Side-chain edits in a minibinder modelled against alkylmercury lyase

A binder for this site on bacterial alkylmercury lyase has to cover a chemically mixed surface. Aromatic and aliphatic side chains and proline rings offer nonpolar contact, but charged and amide groups lie among them, and covering those groups costs them their water. The design examined here is a 65-residue minibinder with three helices, the first of which supplies most of the interface. All structures and binding outcomes below come from prediction, and none has been measured.

Target sequence: MIDQDLTQQAFTTILKHFVATGRAPHYGELANALEVGMEEAREVQRAAVEASPIASCWLAHDTDHIESYAPFSNVPTQYLISVDGTRKWYGQCGMESLAVRWLFPGQEVVVESRCLDCGESIRVRARDEEILEIEPETAVGYMPSPFAASRVGSAAFN

Starting binder sequence: NNSKRYLKMLAFIIYFKIKQLAVAADVPLSKELESILERVVAAADGSEEDLLSIEKEGLEYIKSN

Structure prediction before any mutation:
Amino acid sequence: MIDQDLTQQAFTTILKHFVATGRAPHYGELANALEVGMEEAREVQRAAVEASPIASCWLAHDTDHIESYAPFSNVPTQYLISVDGTRKWYGQCGMESLAVRWLFPGQEVVVESRCLDCGESIRVRARDEEILEIEPETAVGYMPSPFAASRVGSAAFN
Amino acid sequence: NNSKRYLKMLAFIIYFKIKQLAVAADVPLSKELESILERVVAAADGSEEDLLSIEKEGLEYIKSN
């Protein structure tokens, strides 16, 4: 029970750190935030990463450093994310990059990427529940139906 | 087959939407919210109507806390 509660606090802490800084916390920063020792922070970080219901979170190979923590990437990717004009975040895929908007309520989120099929630039501008702009408009052509409110094509964007 | 894939994708989207909105709103990931999330996962084999109803419950919980 206490381990589960601390793991949920770690999940929240990691995401808030990404929101604030554009990067994952080091486990020492996590230890300070959770007011626990370094070893417990490493253990709870691993638990938080492993709790993901899909393999969307992982530590860098043979380390205790976060490399991916959905919806964010801790390493540069082709998915460039701006919030209210500040480009500071990376996503792992198009769908998760658009999900970043839910961590920035009321703010404008822009995702820039390259078409996986042809390499042309794709830009999606969103705020909350609304997709404000999709460039090119044809990028919506292969969107999985559950993501239909955004109408962003999965094959070309993911 | 496509219907099952659709429902699983919808469940995934709703799951992360609720968790991320809770984080942004400083709503703790309480046992009650975890129960709602477990119901989202379980409903992935059910219907879109069930998933959307559970999403509404999750969003209302966040709004109320």
């Amino acid at each position: 029970m206490i381990d589960q509660d601390l793991t949920q606090q770690a999940f929240t802490t990691i995401l808030k750190h990404f929101v604030a800084t554009g990067r994952a916390p080091h486990y020492g920063e996590l230890a300070n935030a959770l007011e626990v020792g370094m070893e417990e922070a490493r253990e709870v970080q691993r638990a938080a990463v492993e709790a993901s219901p899909i393999a969307s979170c992982w530590l860098a190979h043979d380390t205790d450093h976060i490399e991916s923590y959905a919806p964010f990437s801790n390493v540069p990717t082709q998915y460039l994310i701006s919030v209210d004009g500040t480009r500071k975040w990376y996503g792992q895929c198009g769908m998760e990059s658009l999900a970043v908007r839910w961590l920035f309520p009321g703010q404008e989120v822009v995702v820039e990427s390259r078409c996986l099929d042809c390499g042309e630039s794709i830009r999606v501008r969103a705020r909350d529940e609304e997709i404000l702009e999709i460039e090119p408009e044809t990028a919506v052509g292969y969107m999985p139906s559950p993501f239909a409110a955004s109408r962003v094509g999965s094959a070309a964007f993911n | 087959n496509n219907s099952k894939r659709y429902l699983k994708m919808l469940a995934f989207i709703i799951y992360f939407k609720i968790k991320q909105l809770a984080v942004a709103a400083d709503v703790p990931l309480s046992k009650e919210l975890e129960s709602i999330l477990e119901r989202v996962v379980a409903a992935a084999d059910g219907s879109e109507e069930d998933l959307l109803s559970i999403e509404k419950e999750g969003l209302e919980y966040i709004k109320s806390n």

Each variant is made from the parent, the best design at that point, and is compared with it. The starting binder is the first parent. Edits are always to the binder, and residues of the enzyme are marked as the target's.

The first variant is K17V+K31L, and computed binding goes down sharply. In the parent, K17 in the first helix lies against target W102 and forms a salt bridge with target E129. Valine keeps the tryptophan contact and adds target F147, but cannot pair with a carboxylate. The binder shifts, and Q20 loses its hydrogen bond to the backbone of target A99. Position 31, in the second helix, has no lasting contact in either form, so the lost bridge is the likelier cause, although the edits are not separated.

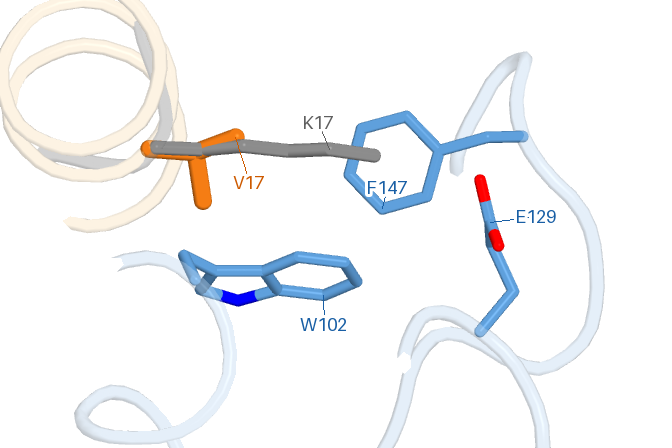
K17V with target W102, E129 and F147, showing the old side chain in gray, the new one in orange and target residues in blue. Throughout, dashed lines are the polar contacts of just the one model drawn; the text follows the consensus of the predictions, so the two can differ.

L21K+L52F leaves computed binding about level, and the parent stays. L21, one turn beyond K17, also rests on target W102. Lysine preserves that contact, presumably through its methylene groups, and adds a salt bridge to target E129. Position 52, in the third helix, stays clear of the target. A second positive partner for the glutamate brings no evident gain in this pair.

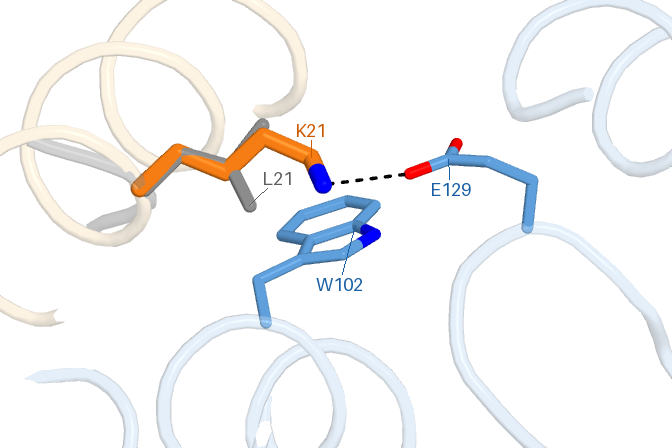
L21K with target W102 and E129.

With L21E, computed binding falls steeply. Glutamate still touches target W102, but it places a negative charge near target E129. Since leucine and lysine are both accommodated here, repulsion between the carboxylates is a reasonable explanation.

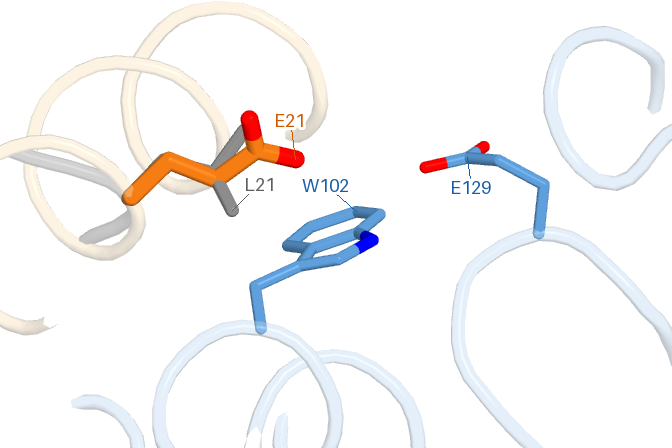
L21E with target W102 and E129.

V23A+E34Q brings computed binding down. V23, late in the first helix, nestles among target F11, T12, L15, K16 and L103, of which alanine reaches only F11 and L15. In the second helix, E34 gives up its hydrogen bonds to target Q4 and Q8, and the glutamine merely grazes target A51. The bond from Q20 to the target backbone also disappears. Either thinner packing or lost hydrogen bonds could account for the decline.

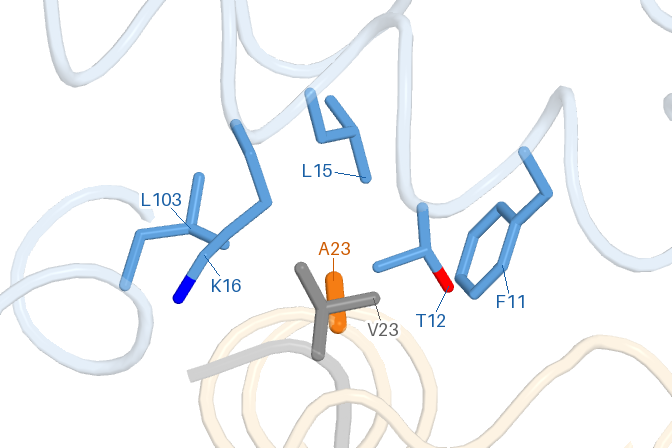
V23A with target F11, T12, L15, K16 and L103.

For K19I, computed binding is essentially unchanged. Both side chains lie against target F11, although binder V23 loses touch with that ring in the variant. Position 19 appears to contribute a hydrocarbon surface, which either residue can supply, and its charge seems dispensable.

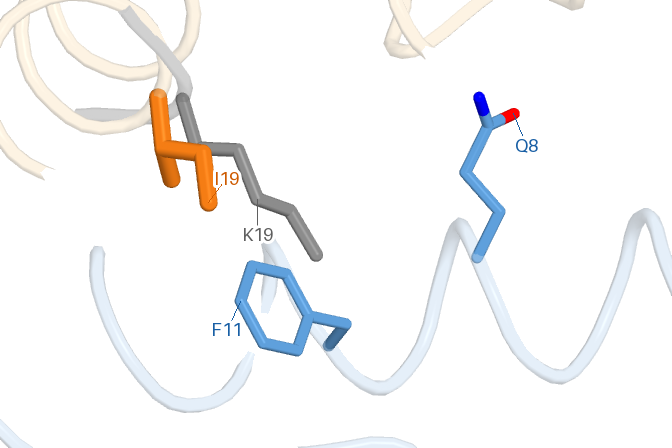
K19I with target Q8 and F11.

L10M+Y15F sends computed binding far down. In the parent's first helix, L10 only brushes target P146, while Y15 lies against target P53. The variant cannot be placed on the target with confidence, so its contacts are unknown. Both edits look conservative, one making a nonpolar chain more flexible and the other removing a hydroxyl, and the parent's contacts do not explain the loss.

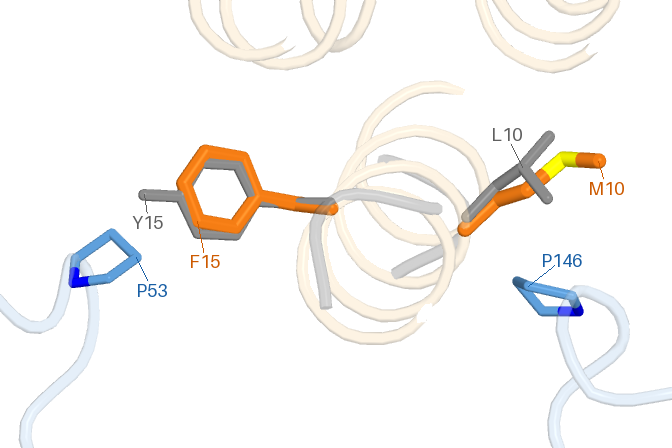
Y15F and L10M with target P53 and P146, the variant laid onto the parent's pose.

After I13T, computed binding holds roughly steady. I13 sits in a nonpolar patch made of target M95, W102, P146 and F147. The smaller, more polar threonine retains only W102, and the binder shifts. Despite its broad contact, isoleucine is evidently not essential here.

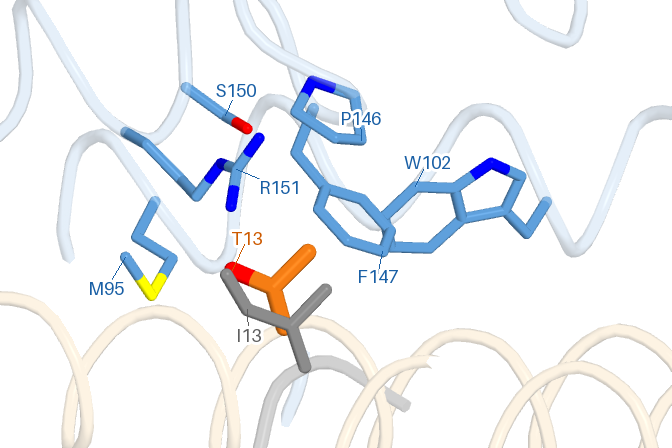
I13T with target M95, W102, P146 and F147.

Computed binding drops sharply with K17N. Asparagine touches target W102 and forms a hydrogen bond with it, but the salt bridge to target E129 is gone. As with valine, the binder shifts, Q20 loses target W102 and the A99 backbone, and F16 leaves target I54. This single edit suggests that a short, neutral polar group cannot replace the long cation, which may help hold the whole helix in position.

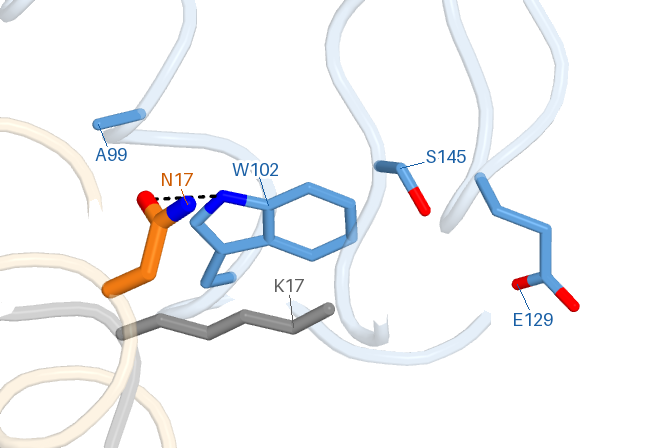
K17N with target A99, W102 and E129.

E34D makes little difference to computed binding. Aspartate, shorter by a methylene, keeps the hydrogen bond to target Q8 and drops the one to target Q4. The Q4 bond therefore seems expendable, at least while an acid still reaches Q8.

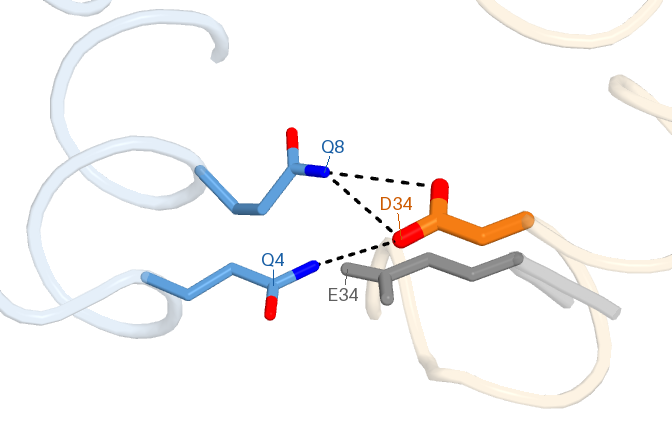
E34D with target Q4 and Q8.

L29F leaves computed binding much as it was. Position 29, in the loop after the first helix, rests on target Q8 and F11 as either leucine or phenylalanine. There appears to be room for a ring, but it finds no new partner.

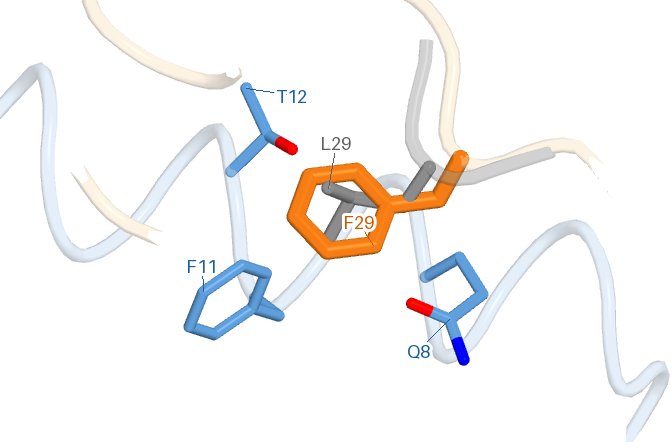
L29F with target Q8, F11 and T12.

With L10F+K17Y, computed binding goes a long way down. Position 10 stays marginal, trading a glancing contact with target P146 for one with target R151. Tyrosine at 17 lies against target W102 but offers no charge to target E129. A contribution from L10F cannot be excluded, yet the result fits the other neutral replacements of K17, which also touch the tryptophan and lose the bridge.

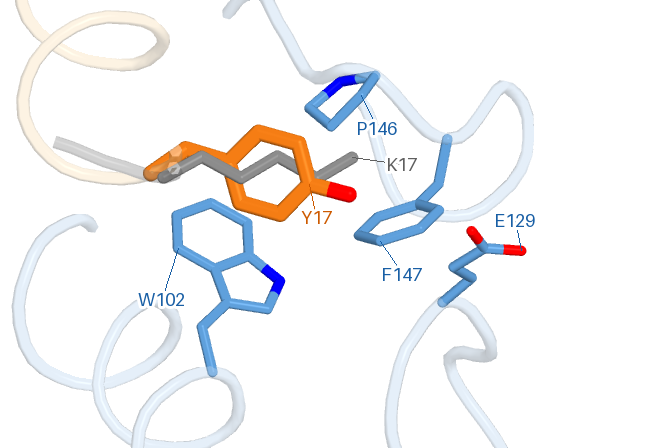
K17Y with target W102, E129, P146 and F147.

K17R keeps computed binding close to that of the parent, which is retained. Arginine preserves both the contact with target W102 and the salt bridge to target E129. Set beside valine, asparagine and tyrosine, it implies that what matters at 17 is a positive charge on a long chain, whether ammonium or guanidinium.

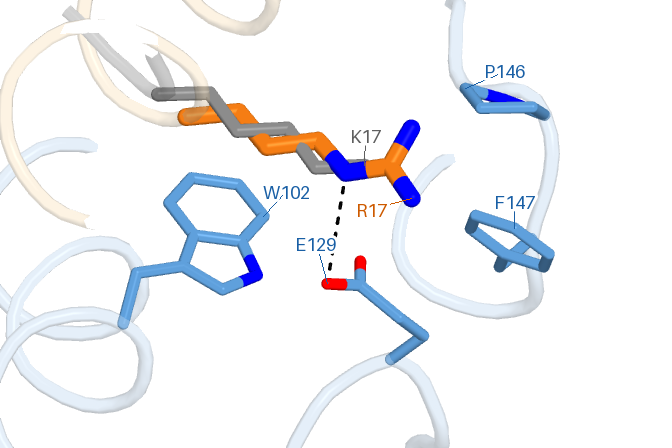
K17R with target W102, E129, P146 and F147.

Under L21A+V23M, computed binding declines steeply. Alanine at 21 no longer reaches target W102. Methionine at 23, though larger than valine, keeps only target T12 from the surrounding cluster. The binder shifts, and A24 parts from target L103. The cluster may suit a compact branched residue better than a long one, but the lost tryptophan contact could equally be responsible.

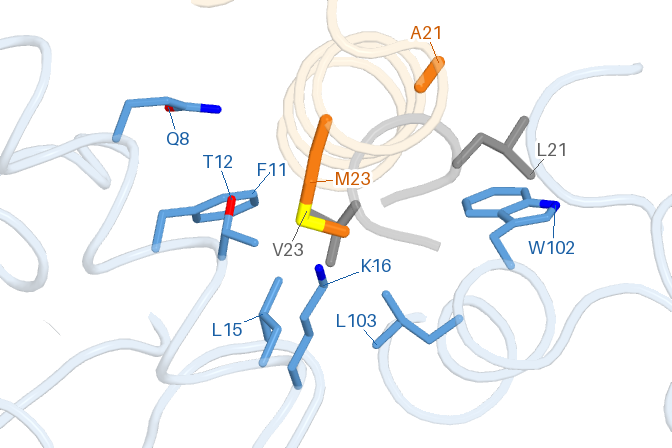
V23M and L21A with target F11, T12, L15, K16, W102 and L103.

The next variant is F16D, and computed binding goes up. F16, in the middle of the first helix, lies on target P53 and I54. Aspartate gives up both and sits near the like charge of target E96, while Q20 loses its hydrogen bond to the target backbone. In exchange, binder V41 comes to rest on target P53. Removing the bulky ring may let the binder settle more closely, but the local contacts do not explain the gain. F16D is carried forward in the new parent.

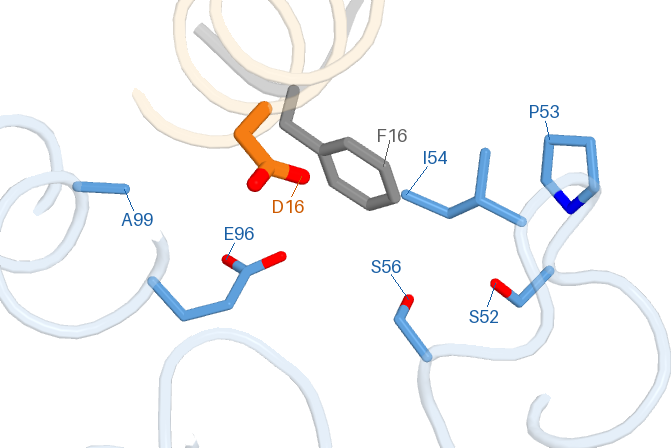
F16D with target P53, I54, E96 and A99.

On this parent, A24E takes computed binding sharply down. A24, near the end of the first helix, touches target L103 and P105. Glutamate has the same neighbours, and neither side chain can compensate a charge. The likely cost is that of pressing a larger, strongly hydrated group against a nonpolar surface.

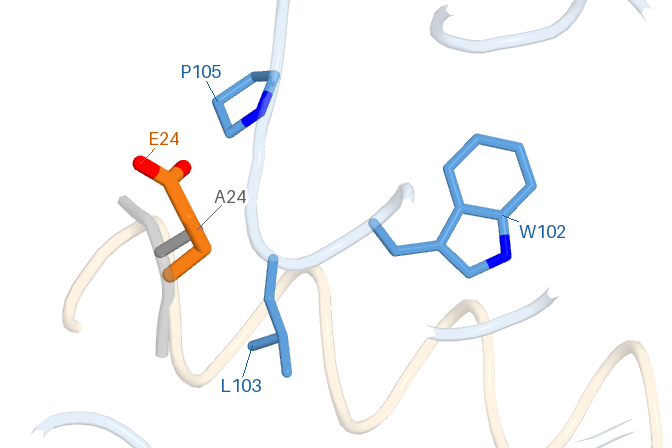
A24E with target W102, L103 and P105.

D16K produces a large fall in computed binding. Lysine replaces the like-charge pairing with a salt bridge to target E96, which looks favorable in isolation, but the binder adopts a different pose. Since the short aspartate outperforms both phenylalanine and lysine, size may matter more than charge matching here. A new salt bridge says little when the rest of the interface has moved.

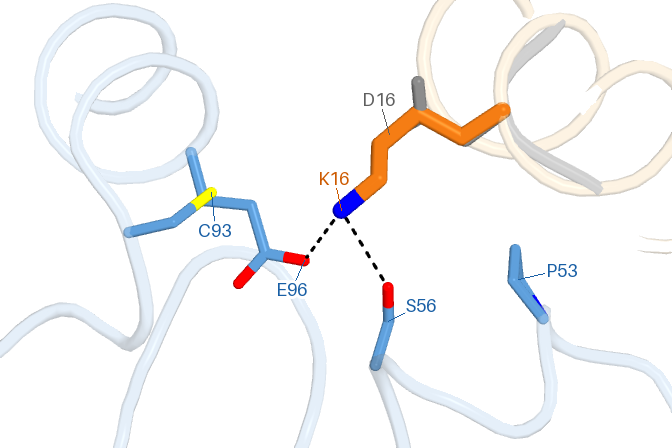
D16K with target P53, S56, C93 and E96, the parent laid onto the variant's pose.

Computed binding goes down with A24V, though less than with glutamate. Valine contacts target L103 and P105 just as alanine does, and gains nothing further. Together the two edits suggest a tight space in which extra bulk is costly and charge more so. Valine's weaker preference for helices may also contribute.

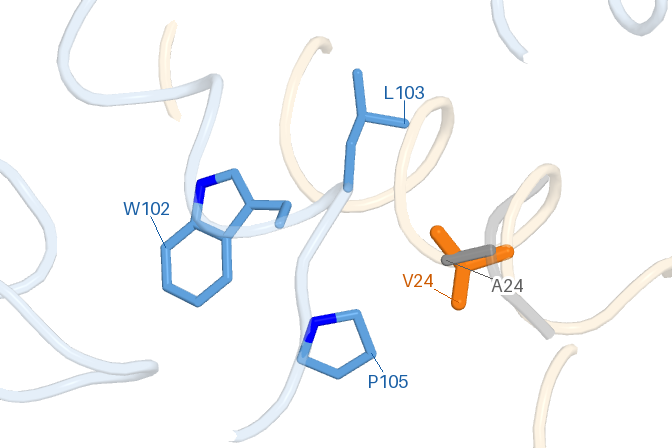
A24V with target W102, L103 and P105.

For L10Y+F12Y, computed binding is down by a wide margin. In this parent, L10 touches target F147, and F12, in the same helix, lies on target I54 and M95. In the variant the binder shifts, so that Y10 only skims target F11 and Y12 moves to target W102. The contact between V41 and target P53 is lost as well. The larger, hydroxyl-bearing side chains may not fit the parent's arrangement, but neither can be singled out.

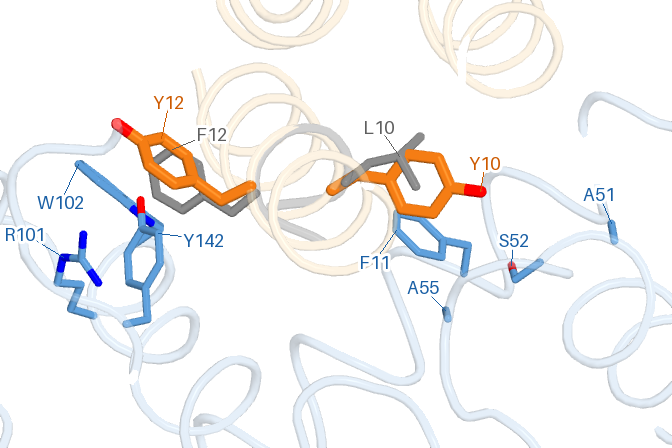
F12Y and L10Y with target F11, W102 and Y142, the parent laid onto the variant's pose.

With F12H+Q20F, computed binding goes up. Histidine at 12 keeps the contacts with target I54 and M95 and adds a hydrogen bond to target E96. Phenylalanine at 20 retains glutamine's contacts with target P71, W102 and L103 and extends to target L15, A70 and A99. The binder shifts, bringing I13 against target F147 and D16 against target A99. A polar ring beside the glutamate and a nonpolar ring in a hydrophobic pocket are both plausible gains, and their shares cannot be separated. Both edits are kept.

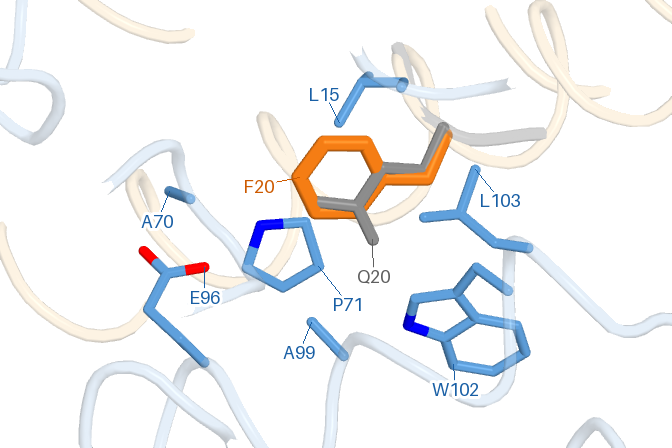
Q20F with target L15, A70, P71, A99, W102 and L103.

The best design overall is therefore F12H+F16D+Q20F. Its computed binding is far above that of the starting binder, and its interface is predicted with confidence.

Final binder sequence: NNSKRYLKMLAHIIYDKIKFLAVAADVPLSKELESILERVVAAADGSEEDLLSIEKEGLEYIKSN

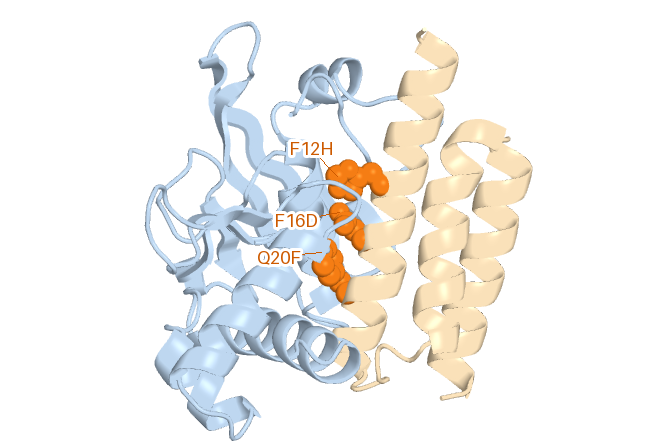
The final complex, with the target in pale blue, the binder in pale orange and the side chains that differ from the start as orange spheres.

Against this target, the predictions favor a helix that carries a long cation, lysine or arginine, at position 17, lying on target W102 and paired with target E129. They favor phenylalanine at 20, in the pocket lined by target L15, P71, W102 and L103, together with histidine at 12 beside target E96, these two having been tested only as a pair. Aspartate is preferred at 16 and alanine at 24. Leucine or lysine at 21 covers the tryptophan, and valine remains the best-supported choice at 23. Positions 13, 19, 29 and 34 each tolerate the single substitution tried there.

The changes to avoid, by the same predictions, are a neutral residue at 17, an acid at 21, lysine at 16, and added bulk or charge at 24. Replacing L10 also calls for caution, since every variant that does so loses computed binding, although always in company with another edit.